Designing a minibinder against a putative Corynebacterium methylated-DNA--[protein]-cysteine S-methyltransferase

The target is a putative methylated-DNA--[protein]-cysteine S-methyltransferase from Corynebacterium, or possibly one domain of it.

Target sequence: MSEPAEPSEVAQRVLYIAGLIPPGNVSTYGEVGKAADATARQVGSIMRLWGSRISWWRVIKADGSSHDFDRAKSHWEDEGIQLRGMKVRMDLCGLDHRDLRDIVKHMPPAAAESVNLAAGCKLGGYERHRSTDLG

Starting minibinder: MSKKKKKENDKILNKFYKSFEIINKREAELEKELSKTSGSVESEVIKMLLEAVHEVSQEKLAEYVKAKRKIAAEEQ

In silico complex, binder last:
Amino acid sequence: MSEPAEPSEVAQRVLYIAGLIPPGNVSTYGEVGKAADATARQVGSIMRLWGSRISWWRVIKADGSSHDFDRAKSHWEDEGIQLRGMKVRMDLCGLDHRDLRDIVKHMPPAAAESVNLAAGCKLGGYERHRSTDLG
Amino acid sequence: MSKKKKKENDKILNKFYKSFEIINKREAELEKELSKTSGSVESEVIKMLLEAVHEVSQEKLAEYVKAKRKIAAEEQ
């Protein structure tokens, strides 16, 4: 059974926003969902299916834990993300949905398109108009 | 929060917005140069410069959201 070929429009929004989280920072399934107009459950399902295409370790549970600590830990260390025990110091590097919207608003256009391409997202010109106006 | 502090915070944010304009212009210039370049050596140099611009952008964006969070906390 092969993977789904193309993410849905909701999945594209989630992967795009998650993929734009800057190194050294994290957000949660709930906050990504708020920014992408998706539920936390939808974000979790999308990340399970397609998260490997983008910086999946930067999207974590609200308590600062990851579903896959062992794989995430090395990424967090490489980016200087501080931990308390097995949990990310959310007070130091956690981003909420408003932070995410601001990042999307100010990301350089070509850098943003690179994330879309990596995620397999093809937001068309008409859909792109609404996406580029993310604020 | 005082009027003076709010004006100071606005100046901080405006410096970020000016930085974003500069970064975006530089990216656009490099993308335009890349599209005109036929030599592989020249193309790789421009790609390295684009990578550097994107790294600076990510650093500035992370600084910006932290500054906005601090300002929002002071205004509440």

Every structure and effect described here is a prediction, and none rests on a binding measurement.

1. Y17, in the binder's first helix, lies against target H106. What does the mutation Y17H do? It is predicted to diminish binding, so the starting design stays. H17 still meets H106, but its smaller, more polar ring probably covers the target histidine less well.

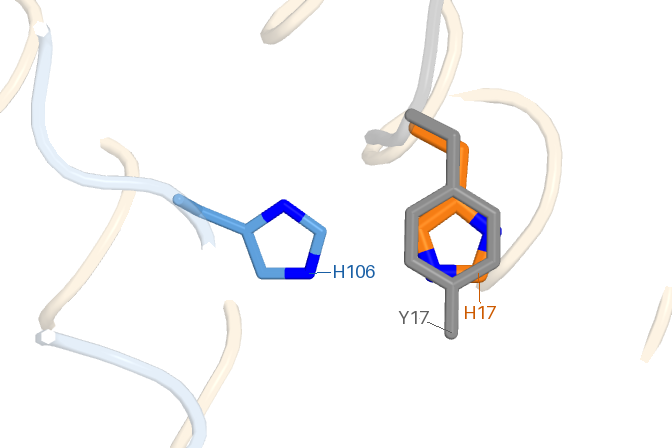
Y17H beside H106, with the old side chain in gray, the new one in orange and the target's residues in blue. Here and below, any dashes link polar atoms that lie close in one sampled model; the description keeps to bonds found in a majority of the models.

2. R69, in the binder's second helix, forms a salt bridge with target D99 and a hydrogen bond to the backbone of target G94. How does R69M fare? Computed binding goes down sharply, and the candidate cannot be placed reliably on the target. Methionine is long and flexible but has neither the charge nor the hydrogen-bond donors of arginine, which this polar site probably needs.

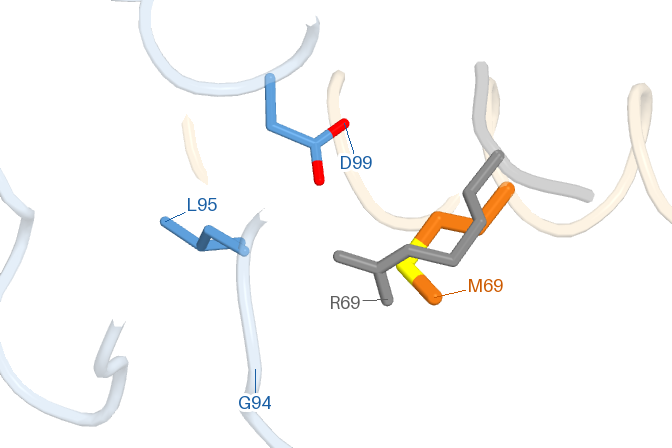
R69M laid onto the earlier design's pose, near target G94, L95 and D99.

3. Binder K68 rests against target D102 and forms a salt bridge with it, while R69 bonds to target G94 and D99. What happens when K68E and R69F are made together? The pair is predicted to destabilize the complex severely, leaving no dependable binding geometry. Two positive charges vanish opposite an acidic patch and a negative one arrives, although this candidate alone cannot apportion the blame.

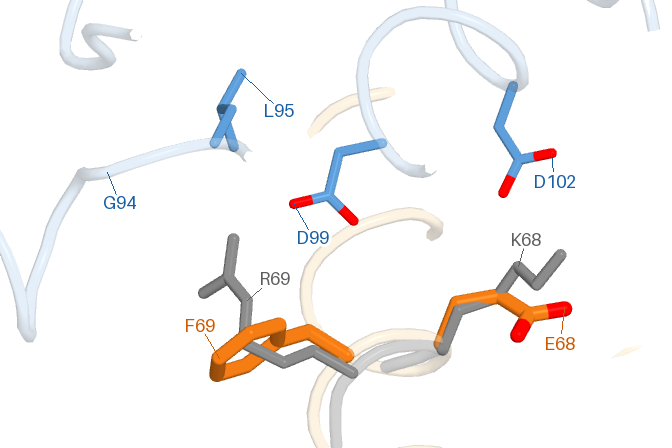
K68E and R69F laid onto the earlier design's pose, near target G94, L95, D99 and D102.

4. Y64, in the binder's second helix, lies against target D102 and H106. What is the effect of Y64Q? It is predicted to impair binding greatly, and the binder's position becomes uncertain. Glutamine can form hydrogen bonds, but it probably cannot replace the broad ring that spans these residues of the target helix.

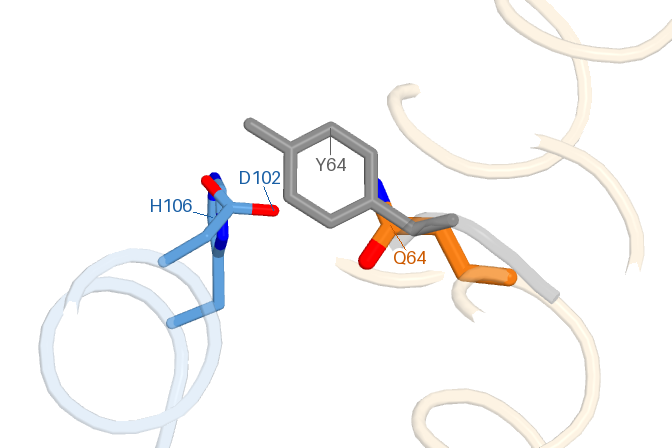
Y64Q beside target D102 and H106.

5. Binder K68 pairs with target D102. What does K68E do on its own? Computed binding falls steeply, with no trustworthy arrangement of the two proteins. The likely cause is that an attraction becomes a repulsion, with glutamate facing D102 and close to D99.

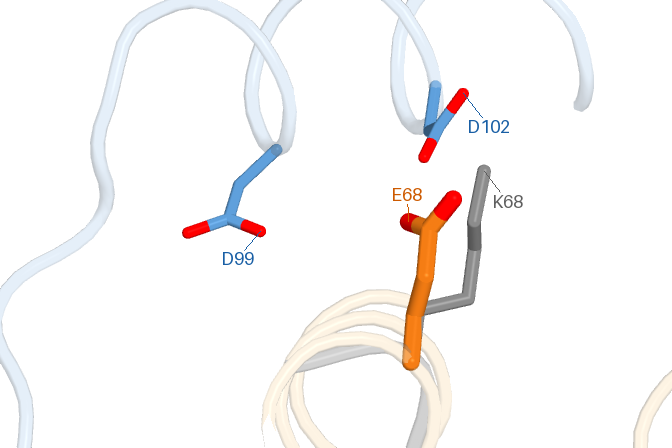
K68E laid onto the earlier design's pose, near target D99 and D102.

6. And what of R69F alone, at the binder position that bonds to target G94 and D99? This too is predicted to diminish binding greatly and leaves the docking unresolved, so either mutation in candidate 3 is enough for a large loss. Like methionine, phenylalanine offers nothing to an aspartate or a backbone oxygen, which suggests that hydrophobic bulk cannot stand in for arginine's polar tip.

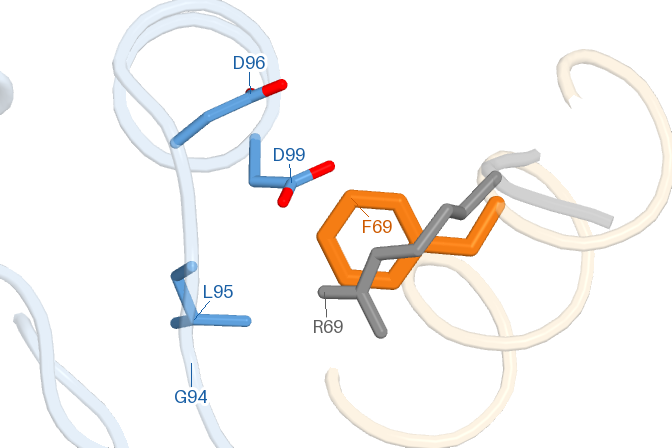
R69F laid onto the earlier design's pose, near target G94, L95, D96 and D99.

7. Q58, in the binder's second helix, sits against P23 in a target loop. How does Q58M change things? It is predicted to boost binding, and this candidate becomes the best design so far. M58 contacts target L20 and A111, and the binder settles into a different position. Binder F20 now reaches target P108, N24 reaches P109, and Y64 forms a hydrogen bond to D102. Binder E27 loses its contact with target P108 and its hydrogen bond to the A111 backbone, and E31 leaves A110. Methionine probably suits this nonpolar surface better than an amide does, though the repositioning may also contribute.

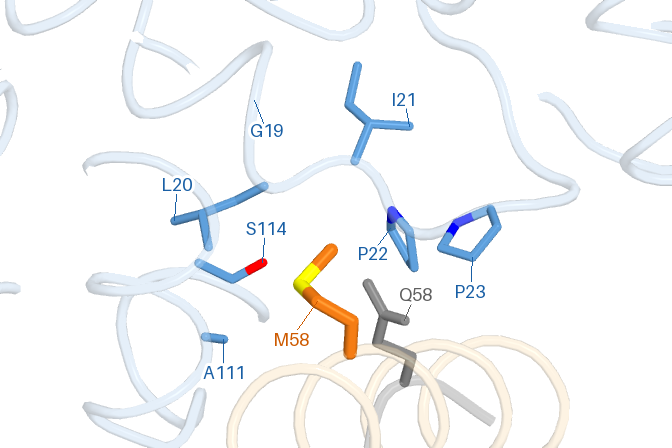
Q58M among target L20, P22, P23 and A111.

8. With M58 carried forward, what follows from Y17Q, at the binder tyrosine that lies against target H106? Computed binding goes down a long way, even though Q17 forms a hydrogen bond to H106. Binder H54 gains contact with target A111, M58 with M107, and R69 bonds to the G94 backbone, but the contacts that F20, N24 and Y64 gained in candidate 7 disappear. Taken with Y17H, this suggests that H106 is better served by a large aromatic surface than by a smaller polar partner.

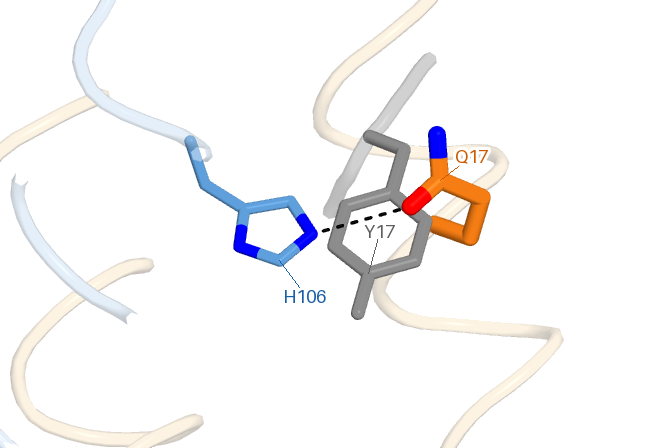
Y17Q beside target H106.

9. K32, in the binder's first helix, has no lasting contact with the target. Does reversing its charge with K32E matter? Computed binding is essentially unchanged, and the mutation is not kept. E32 also stays clear of the target, which probably explains why the swap that costs so much at position 68 is tolerated here.

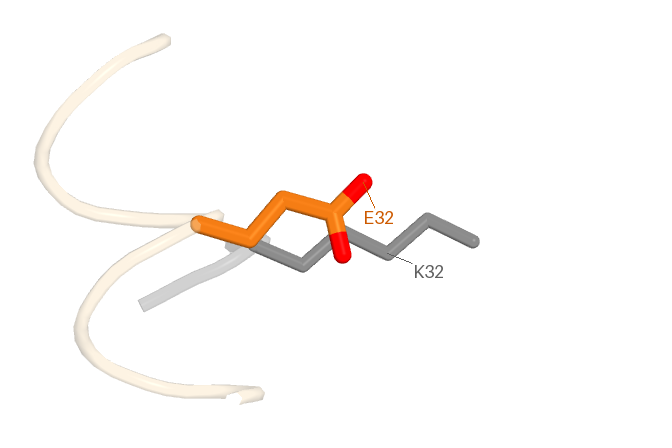
K32E, with no target residue close enough to be drawn.

10. In the best design so far, binder S57 sits against target A110 and A111 and forms a hydrogen bond to the A111 backbone, while binder A62 only grazes target P22 and P23. What do S57H and A62H do together? They are predicted to destabilize the complex severely, and no reliable placement emerges. Rigid rings may crowd spots where small residues fitted, and the serine's hydrogen bond may be lost, but neither mutation can be singled out.

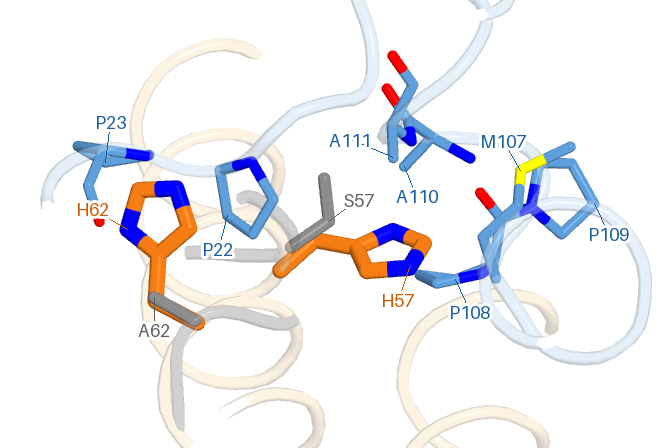
S57H and A62H laid onto the earlier design's pose, near target P22, P23, M107, A110 and A111.

11. Binder A62 skims target P22 and P23, and R69 now lies against target C93, with hydrogen bonds to N25 and the L92 backbone. How does the combination of A62N and R69H fare? It is predicted to impair binding greatly. N62 bonds to target N25, and H69 touches and bonds to D99. Binder M58 gains target M107, while F20 loses P108 and V65 loses P22. Histidine is shorter than arginine and mostly uncharged, so a poorer hold on the target loop would fit the other results at 69, but A62N may share the responsibility.

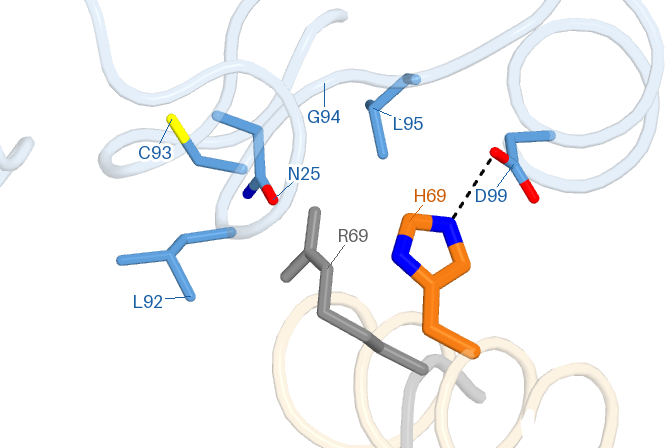
R69H near target N25, L92, C93, G94 and D99.

12. A67, in the binder's second helix, makes no persistent contact with the target. What does A67V do? Computed binding goes down, and alanine stays. V67 does not reach the target either, but binder V65 loses its contact with target P22. The effect appears indirect, perhaps because branched valine is less favorable in a helix than alanine.

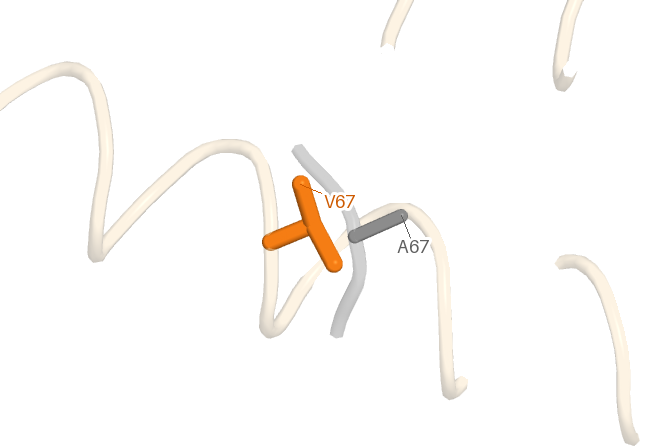
A67V, with no target residue close enough to be drawn.

13. In the binder's second helix, E51 is clear of the target, while H54 rests against target A110, E113 and S114. What comes of E51Q with H54F? The pair is predicted to stabilize the complex, and both mutations join M58 in the best design so far. The binder moves, with Q51 just brushing target G125 and F54 lightly touching G19 and K122. Binder R69 gains a hydrogen bond to the target G94 backbone, while F20 loses P108, N24 loses P109 and V65 loses P22. Such faint new contacts do not explain the gain, and it cannot be assigned to either mutation alone.

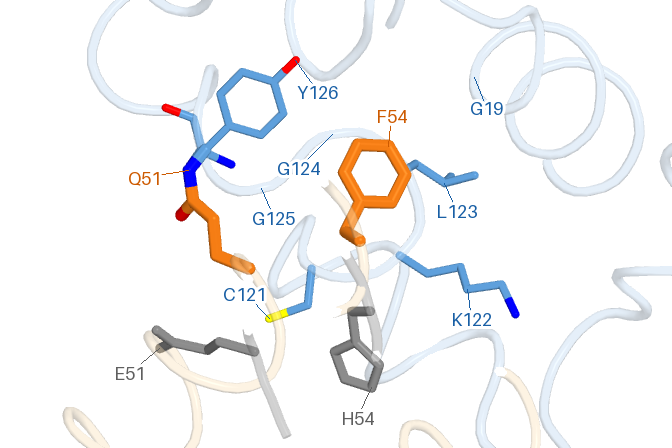
E51Q and H54F near target G19, K122 and G125.

14. Binder F54 makes only glancing contact with target G19 and K122. What happens with F54W? Computed binding drops sharply, so phenylalanine stays. W54 lies against target A110 and S114 and bonds to the A110 backbone, and the binder is repositioned. Binder S57 gains target P108, but M58 loses L20 and A62 loses P23. The larger ring seems to win its own contacts at the expense of the hydrophobic fit nearby.

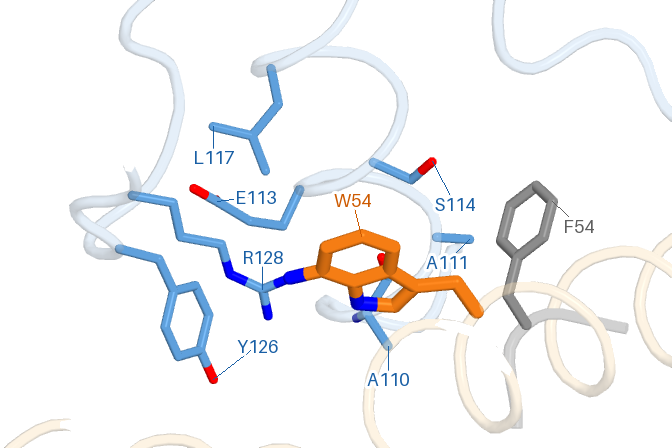
F54W near target A110, E113, S114 and L117.

15. Binder S57 now only just reaches target M107. What is the effect of S57K? It is predicted to improve binding, and K57 is carried forward. The binder adjusts its position, and the lysine lies against M107. No salt bridge is seen for it, so the benefit probably comes from its long hydrocarbon stem. That stem can bend in ways the histidine of candidate 10 cannot, although that candidate also had a different background and a second mutation.

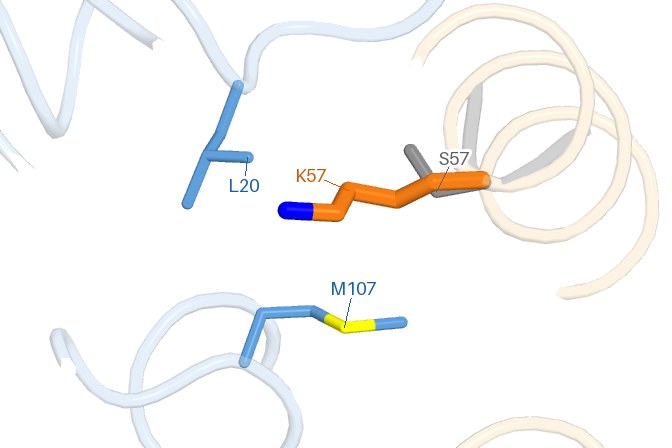
S57K beside target L20 and M107.

16. E31, in the binder's first helix, now touches target L117. How does E31Q fare? Computed binding stays about level, and E31 is retained. Q31 touches target E113 instead, which suggests that this contact is exchangeable and that the negative charge matters little.

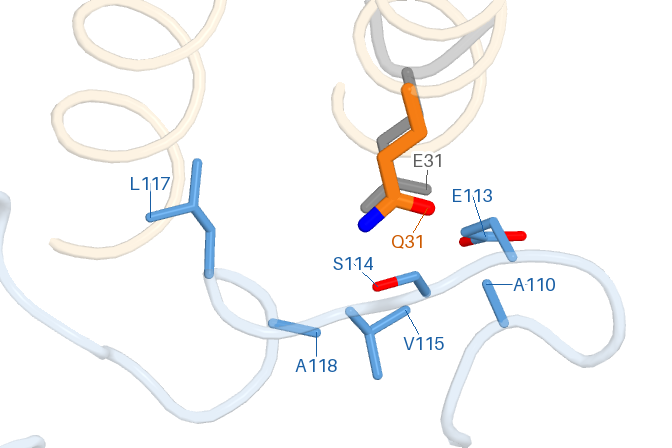
E31Q near target E113, S114 and L117.

The best design overall is candidate 15, which carries E51Q, H54F, S57K and Q58M. Its predicted binding is far better than that of the starting design, and its interface is modelled with confidence.

Final minibinder: MSKKKKKENDKILNKFYKSFEIINKREAELEKELSKTSGSVESEVIKMLLQAVFEVKMEKLAEYVKAKRKIAAEEQ

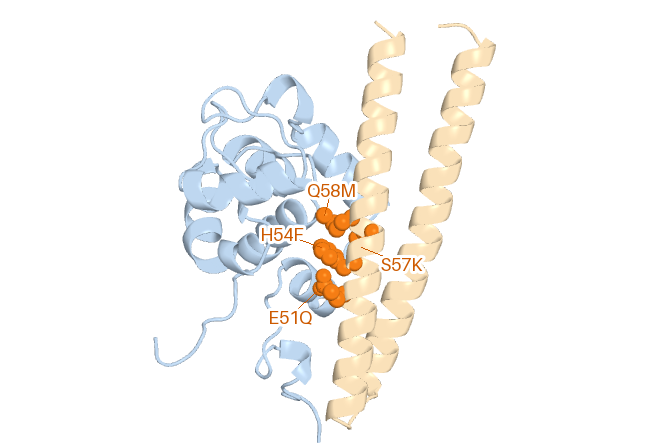
The whole final complex, with the target in pale blue, the binder in pale orange and the side chains that differ from the start as orange spheres.

Against this target, the predictions favor a binder with positive charge at positions 68 and 69. K68 pairs with target D102, and R69 ends up against target C93, with hydrogen bonds to N25 and the backbone of C93 and G94. They also favor large aromatic rings along the target helix that carries D102 and H106. Binder Y17 lies against H106, as does the untested F20, and Y64 touches and bonds to D102.

The target's nonpolar surface appears to suit flexible side chains with long hydrophobic portions, with binder M58 on L20 and P23, and K57 on M107. Binder L61 on target P22, I103 and M107, A62 on P23, and V65 on L95 complete this region, though none was varied alone. Q51 and F54 are supported only as a pair, while positions 31 and 32 tolerate the charge changes tried.

The predictions argue against an acid at 68, a hydrophobic replacement at 69, smaller polar residues at 17 or 64, tryptophan at 54 and valine at 67. Larger polar residues at 62 also warrant caution, though they appear only alongside other mutations. A new hydrogen bond is not enough to recommend a mutation, since Q17 and W54 each make one while the surrounding contacts rearrange and computed binding falls.